Nanobody design against a Caenorhabditis F-box associated domain-containing protein

Target sequence: MRLDTITLTEQDLIQFLHKWISNEAYHNLETLSIYTEHRINIDLIRQAIEFEEYDPSHPEKRPADYRIDQSYVSSTPITLYLNQDFVEIKRITDGKRAFLALGPFDFDLLVHKD

Starting nanobody, numbered sequentially along the chain: DVQLVESGGGLVQPGGSLRLSCAASGRTISNDAMGWFRQAPGKAREFVVAISSGGGTIDAVSLEGRFTISRDNAKNTVYLQINSLRPEDTAVYYCASVVGTLYTRAFSEGRVDYWGQGTLVTVSS

Backbone model:
């Protein structure tokens, strides 16, 4: 899913993340990609969640790549290579993993495919 | 002014390899997301690969991992390594940049800040 022209705040993104982490909503979400027109405060979002950084000394701890079948950069599927751009978050009820990348204009969440 | 200048295009045989370069001037690209697009004759310009300022990459699945992007910030240059060349890879290849973004998934033609002039790759038998 991609949201381009919507004005979102840091608090809107934090609320979204908390609902996914707590398993209150978005149960079938695979990917979410959001582009904002204004700079967002990444640190505020990072401070509001618990996450694990990528550990390059132990690359086996997460998948090397992630396939996206419907992409905003291409009309055909793309492969995204998981790296230090991504932190890992977990849904607290079942331990479902997701990979989150944050930039000043970008918010991307990739729910792990088992 | 900011310029992206591609080089390295030419005529190659099927199964061969080619390395394209994109030299940037007018700004330092180390904080930019960089990418490559291509346009085959009679077709729309399409996404190939992109690299974040942090080194993360994405590529089109249809290209079967044959296209690898890398960056050399010391030379202010981005590269495209193309392996196992096929006739359908014949296209003009364009370097693209998105200023100041960490993340590669921001790439679309409408969000690209700077385009190169393109370099022609021709694959023939």
């Amino acid at each position: 899913m991609r949201l381009d022209t919507i004005t979102l705040t840091e608090q809107d993104l934090i609320q979204f993340l908390h609902k996914w982490i707590s398993n209150e909503a978005y149960h079938n979400l695979e990917t979410l990609s959001i582009y904002t027109e204004h700079r967002i405060n990444i640190d505020l979002i990072r401070q509001a969640i618990e996450f694990e950084e990528y550990d390059p000394s132990h690359p086996e701890k997460r998948p090397a790549d992630y396939r996206i079948d419907q992409s905003y950069v291409s009309s055909t599927p793309i492969t995204l290579y998981l790296n230090q751009d991504f932190v890992e978050i977990k849904r607290i009820t079942d331990g479902k993993r997701a990979f989150l990348a944050l930039g000043p204009f970008d918010f991307d969440l990739l729910v792990h495919k088992d | 002014d900011v310029q992206l200048v591609e080089s390295g295009g030419g005529l190659v045989q099927p199964g061969g390899s080619l390395r394209l370069s994109c030299a940037a001037s007018g700004r330092t690209i180390s904080n930019d997301a960089m990418g490559w697009f291509r346009q085959a004759p009679g077709k729309a310009r399409e996404f190939v690969v992109a690299i974040s300022s942090g080194g993360g990459t994405i590529d089109a699945v249809s290209l079967e991992g044959r296209f690898t992007i890398s960056r050399d910030n010391a030379k202010n240059t981005v590269y495209l390594q193309i392996n196992s060349l096929r006739p359908e890879d014949t296209a003009v290849y364009y370097c693209a940049s998105v200023v100041g973004t960490l993340y590669t998934r921001a790439f679309s033609e409408g969000r690209v800040d700077y385009w190169g002039q393109g370099t022609l790759v021709t694959v023939s038998s």

All structures and outcomes here are model predictions, and none was checked by experiment.

1. Binder Gly54 to Asp with Leu102 to Gly was predicted to diminish binding greatly, so the starting design remained the running best. Gly54 in CDR2 had hydrogen-bonded through its backbone to target Gln84, and Leu102 in CDR3 had rested on target Gly103. The mutant could not be placed reliably, leaving the cause open.

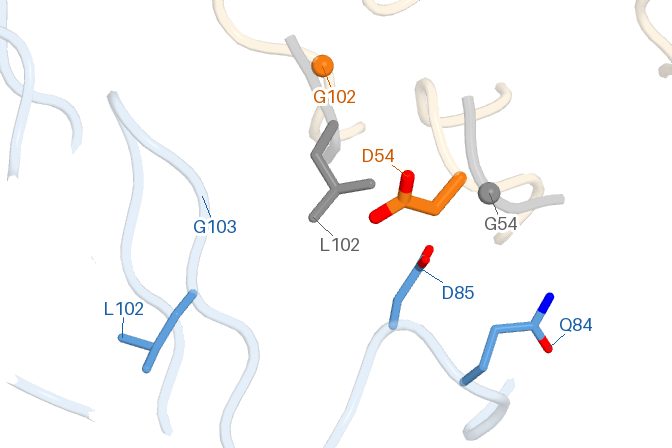
Binder Gly54 to Asp and Leu102 to Gly near target Gln84, Asp85, Leu102 and Gly103, with old side chains gray, new ones orange and target residues blue. Throughout, dashed lines are the polar contacts of just the one model drawn; the text goes by what most predictions agree on, which may be fewer bonds.

2. Binder Ile58 to Leu with Leu102 to Lys scored below the running best. Leu58 in CDR2 kept the contact with target Leu80 and added Ile78, whereas Lys102 left target Gly103 and only grazed Asp106. Lost nonpolar packing may have mattered, but the edits were not separated.

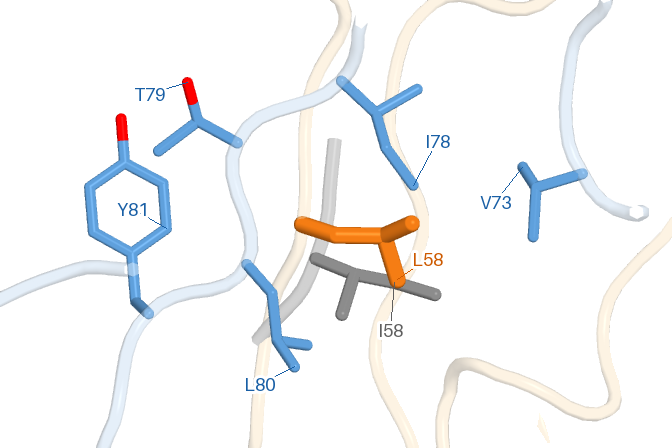
Binder Ile58 to Leu beside target Ile78, Thr79 and Leu80.

3. With binder Tyr103 to Arg and Arg105 to Lys, both in CDR3, the mutant was less likely to bind, by the model. Tyr103 had lain against target Phe86, Ala101, Asp106 and Asp108. Arg103 traded the first two for Tyr35 and took over the salt bridge to Asp108 from position 105, while Lys105 left target Tyr72 and hydrogen-bonded to Ser33. The new polar contacts perhaps failed to replace the aromatic packing.

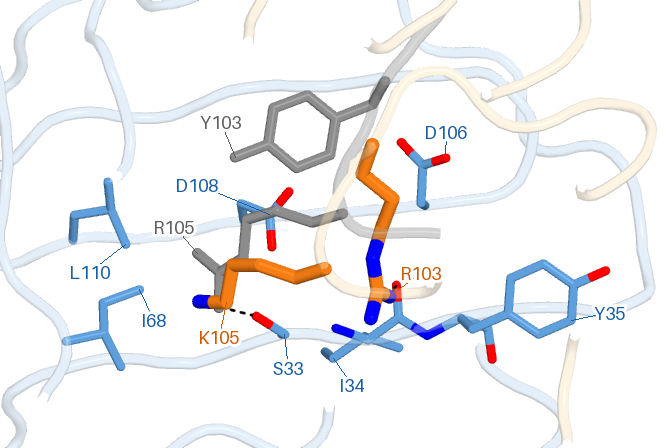
Binder Tyr103 to Arg and Arg105 to Lys among target Ser33, Tyr35, Asp106 and Asp108.

4. Binder Gly54 to Thr with Gly56 to Leu was predicted to diminish binding. These CDR2 glycines had sat by target Asn83, Gln84 and Asp85, and the mutant had no dependable pose. Both replacements of Gly54 gave this uncertainty, suggesting that the loop needed a small, flexible residue there, though neither came alone.

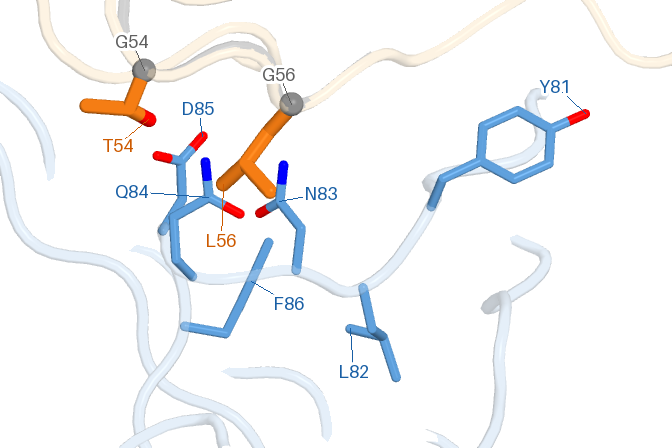
Binder Gly54 to Thr and Gly56 to Leu, laid onto the earlier design's pose, by target Asn83, Gln84 and Asp85.

5. Binder Thr104 to His left predicted binding about unchanged and was not kept. This CDR3 threonine had no consistent target contact, and histidine merely brushed target Val73 and Leu80, so there seemed little to gain or lose.

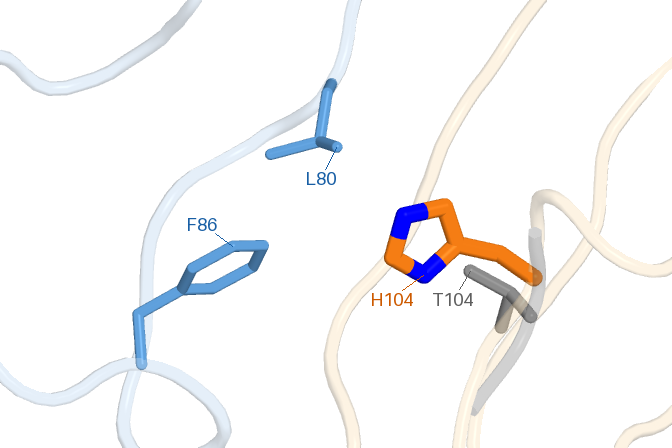
Binder Thr104 to His near target Leu80 and Phe86.

6. Binder Asp59 to Glu with Leu102 to Gly scored below the running best. Asp59 in CDR2 had paired backbones with target Thr79, and had packed against and hydrogen-bonded to Tyr81. The longer glutamate might have upset that fit, but the pose was too uncertain to blame either edit.

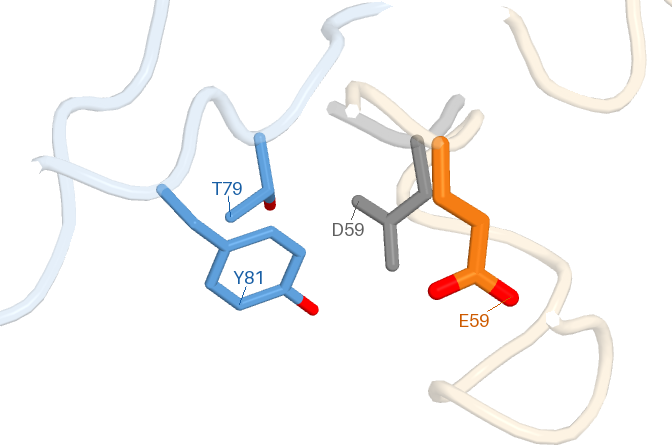
Binder Asp59 to Glu beside target Thr79 and Tyr81.

7. Binder Ser52 to Arg with Ile58 to Asp scored roughly level with the running best, which stayed in place. The hydrogen bond from Ser52 in CDR2 to target Asp85 disappeared, as did the packing of Ile58 on target Leu80. Neither new residue made steady contact, and the nanobody docked differently, so the tie said little about the original interface.

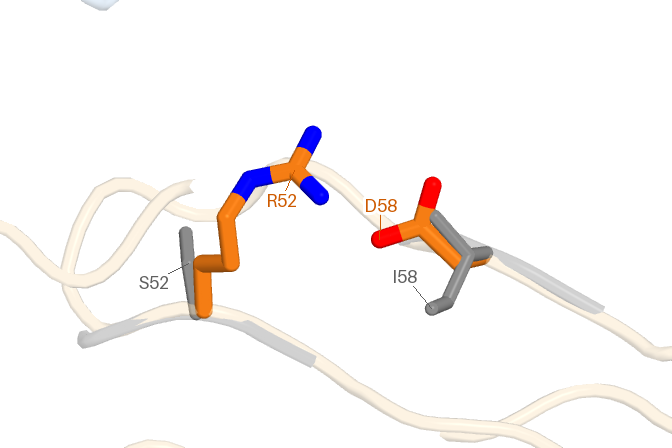
Binder Ser52 to Arg and Ile58 to Asp, with the old binder laid onto the new pose and no target residue close enough to draw.

8. Binder Phe107 to Thr was predicted to boost binding, and this mutant became the running best. The CDR3 phenylalanine had scarcely reached target Val73, whereas threonine hydrogen-bonded to its backbone. A small polar side chain probably suited this target loop better than a bulky ring. Binder Leu102 also gained packing on target Ala101 and Leu102, although binder Arg105 lost its salt bridge to target Asp108.

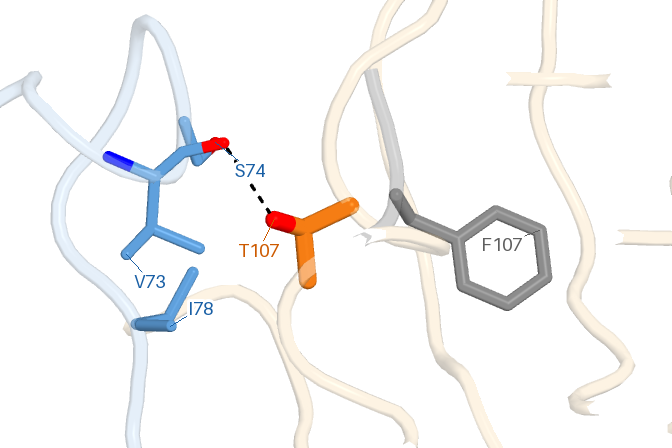
Binder Phe107 to Thr by target Val73, Ser74 and Ile78, with the old binder laid onto the new pose.

9. Binder Asn31 to Asp made no appreciable difference to predicted binding and was dropped. Neither residue at this CDR1 position held a contact with the target, so the added charge presumably had nothing to act on.

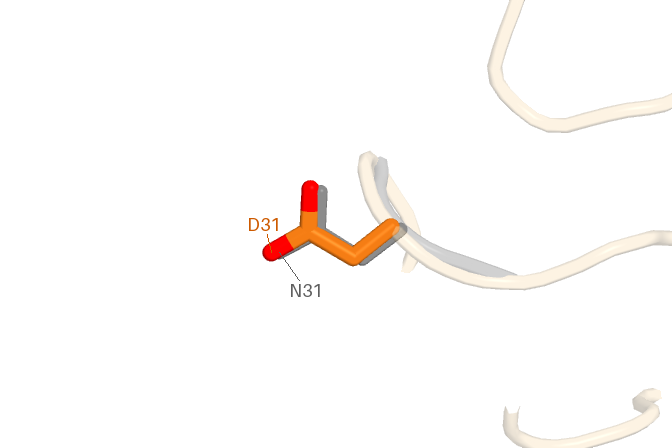
Binder Asn31 to Asp, with no target residue close enough to draw.

10. Binder Thr104 to His, now alongside Thr107, scored below the running best. In this background Thr104 packed against and hydrogen-bonded to target Asp108. Histidine kept the bond but packed on Asp106 instead, and binder Leu102 lost touch with target Leu102. The ring may have been harder to accommodate once position 104 lay in the interface.

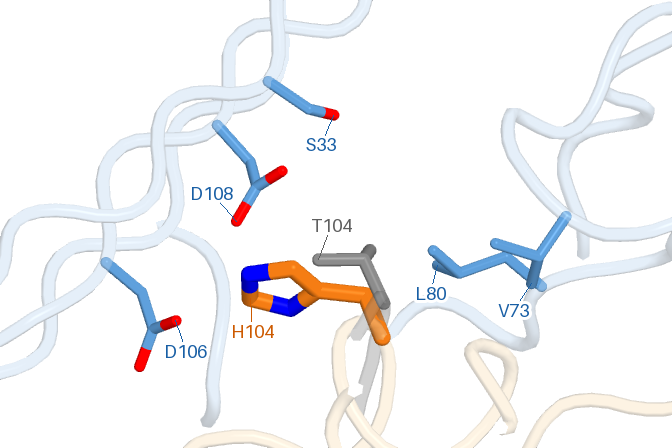
Binder Thr104 to His near target Ser33, Asp106 and Asp108.

11. Binder Leu102 to Val with Ser108 to Gly gave a mutant less likely to bind, by the model. Leu102 had covered target Ala101, Leu102, Gly103 and Asp106, with a backbone hydrogen bond to the last. The shorter valine reached only Gly103, a plausible cost when nothing filled the gap. Binder position 108, in CDR3, made only glancing contact before or after.

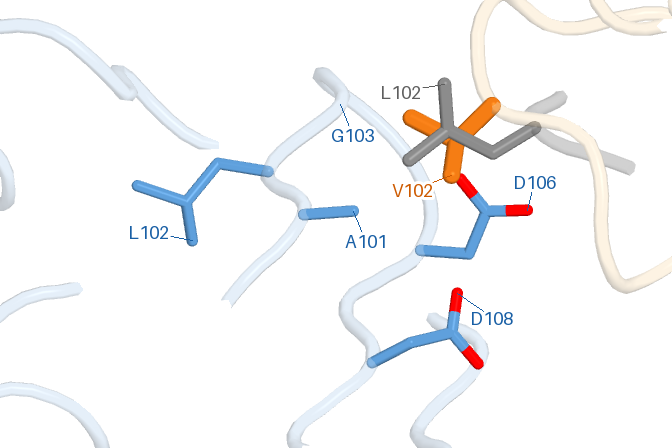
Binder Leu102 to Val beside target Ala101, Leu102, Gly103 and Asp106.

12. Binder Gly100 to Ile with Thr101 to Ser, both in CDR3, scored above the running best and replaced it. Gly100 had hardly met target Phe105, but isoleucine packed on both Pro104 and Phe105. Ser101 preserved the threonine's hydrogen bond to target Asp106. The added hydrophobic contact was a likely explanation, though neither edit was tried alone.

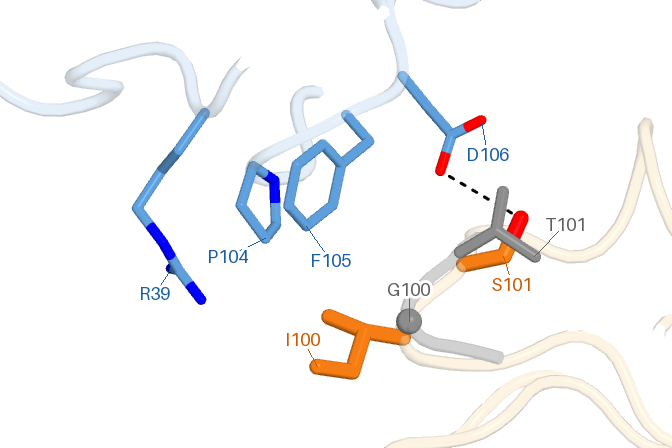
Binder Gly100 to Ile and Thr101 to Ser by target Pro104, Phe105 and Asp106.

13. Binder Gly56 to Arg was predicted to diminish binding. Glycine had only skimmed target Tyr81, Asn83 and Asp85. Arginine packed on target Phe86 and Ala101 and formed salt bridges with Asp106 and Asp108, but the nanobody adopted a different pose. These seemingly favorable contacts did not explain the decline, though arginine may have competed with binder Leu102, which had also used Ala101 and Asp106.

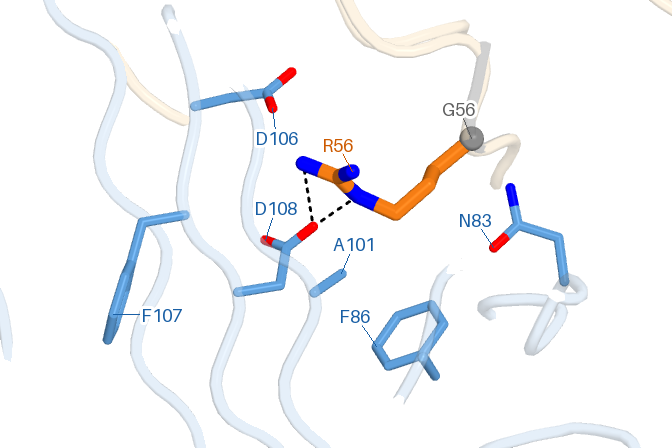
Binder Gly56 to Arg among target Phe86, Ala101, Asp106 and Asp108, with the old binder laid onto the new pose.

14. Binder Ile58 to Val with Thr104 to His scored below the running best. Valine retained target Ile78 and Leu80 and added Thr79. Histidine kept the hydrogen bonds to target Ser33 and Asp108 but lost the one from the binder backbone to target Arg2. These small differences did not single out a cause.

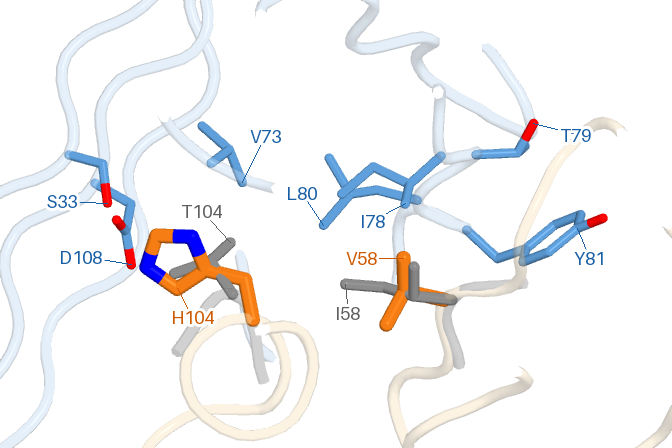
Binder Ile58 to Val and Thr104 to His near target Ser33, Ile78, Leu80 and Asp108.

15. Binder Gly56 to Arg with Leu102 to Gly was more likely to bind, by the model, and became the running best. The pose shifted, and Arg56 packed on target Phe86 and Ala101, hydrogen-bonded to the Asp106 backbone and formed a salt bridge with Asp108. Gly102 gave up the leucine's contacts and just grazed target Tyr35. Binder Tyr103 gained a hydrogen bond to target Asp108, while binder Ser52 lost target Asp85 and binder Ile100 lost target Phe105. Only Gly102 distinguished this from mutant 13, suggesting that removing the leucine made room for arginine. The earlier Gly102 mutants had lacked that replacement.

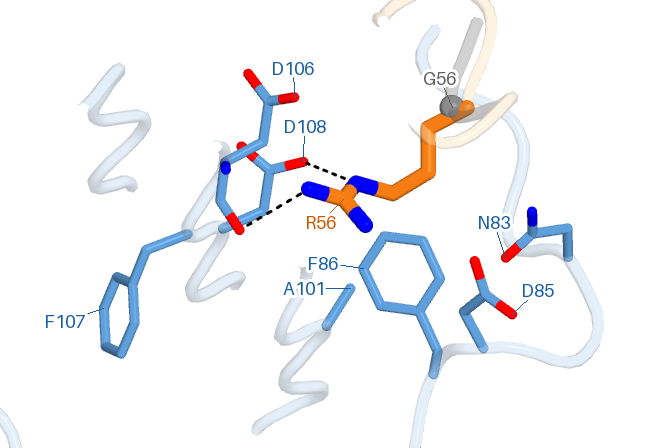
Binder Gly56 to Arg near target Phe86, Ala101, Asp106 and Asp108, with the old binder laid onto the new pose.

16. Binder Thr104 to His was predicted to diminish binding in this background, and Thr104 was retained. Threonine had hydrogen-bonded to target Ser33 and packed on Val73 and Ile78. Histidine abandoned all three for target Arg2 and Asp4, probably because it fitted the threonine's site poorly.

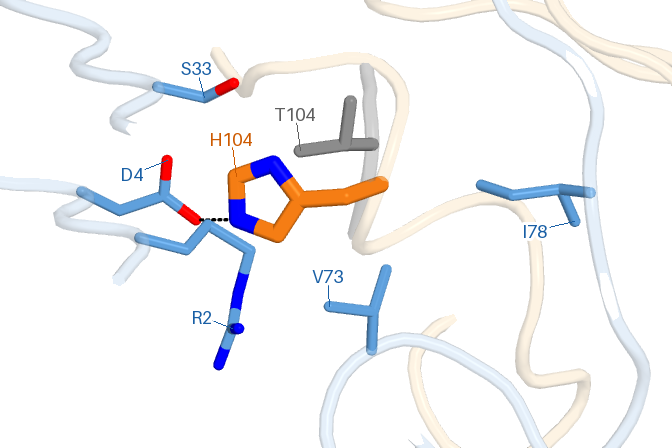
Binder Thr104 to His among target Arg2, Asp4, Ser33, Val73 and Ile78.

Mutant 15 was the best overall, scoring far above the start with a confidently predicted interface. It carried Gly56 to Arg, Gly100 to Ile, Thr101 to Ser, Leu102 to Gly and Phe107 to Thr.

Final sequence: DVQLVESGGGLVQPGGSLRLSCAASGRTISNDAMGWFRQAPGKAREFVVAISSGGRTIDAVSLEGRFTISRDNAKNTVYLQINSLRPEDTAVYYCASVVISGYTRATSEGRVDYWGQGTLVTVSS

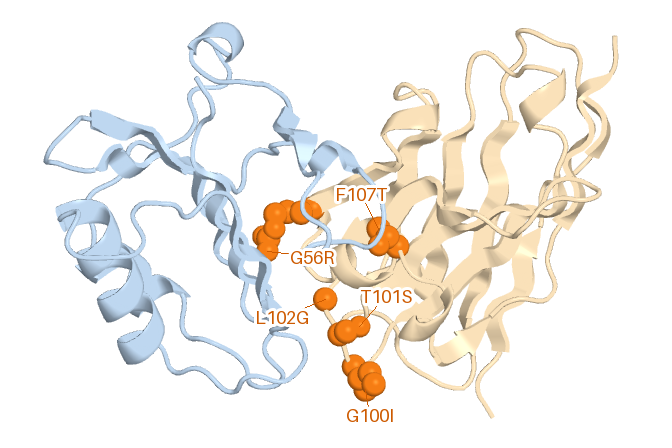
The final complex, with the target pale blue, the binder pale orange and side chains that differ from the start as orange spheres.

The predictions favored a binder that paired its backbone with target Pro77, Thr79 and Tyr81, here through Val61, Asp59 and Thr57. Nonpolar binder side chains covered the same stretch, with Phe47 and Val61 on target Ile78 and Ile58 reaching Leu80. The target patch of Phe86, Ala101, Asp106 and Asp108 suited a long, positive side chain at binder position 56, provided position 102 was glycine rather than leucine. Binder Ser53 and Tyr103 added hydrogen bonds to target Asp106 and Asp108, respectively, and binder Arg105 ended up paired with target Asp4.

Small hydroxyl-bearing residues were favored around the target's Val73 to Thr76 loop, where binder Thr104 packed on Val73 and Thr107 finally hydrogen-bonded to Ser75. The predictions argued against bulky rings at those two positions, against Arg56 together with Leu102, and against shortening binder Leu102 with nothing to take its place. More tentatively, since they came only from paired edits, they favored keeping binder Ile100 with Ser101 and leaving Gly54, Asp59, Tyr103 and Arg105 alone.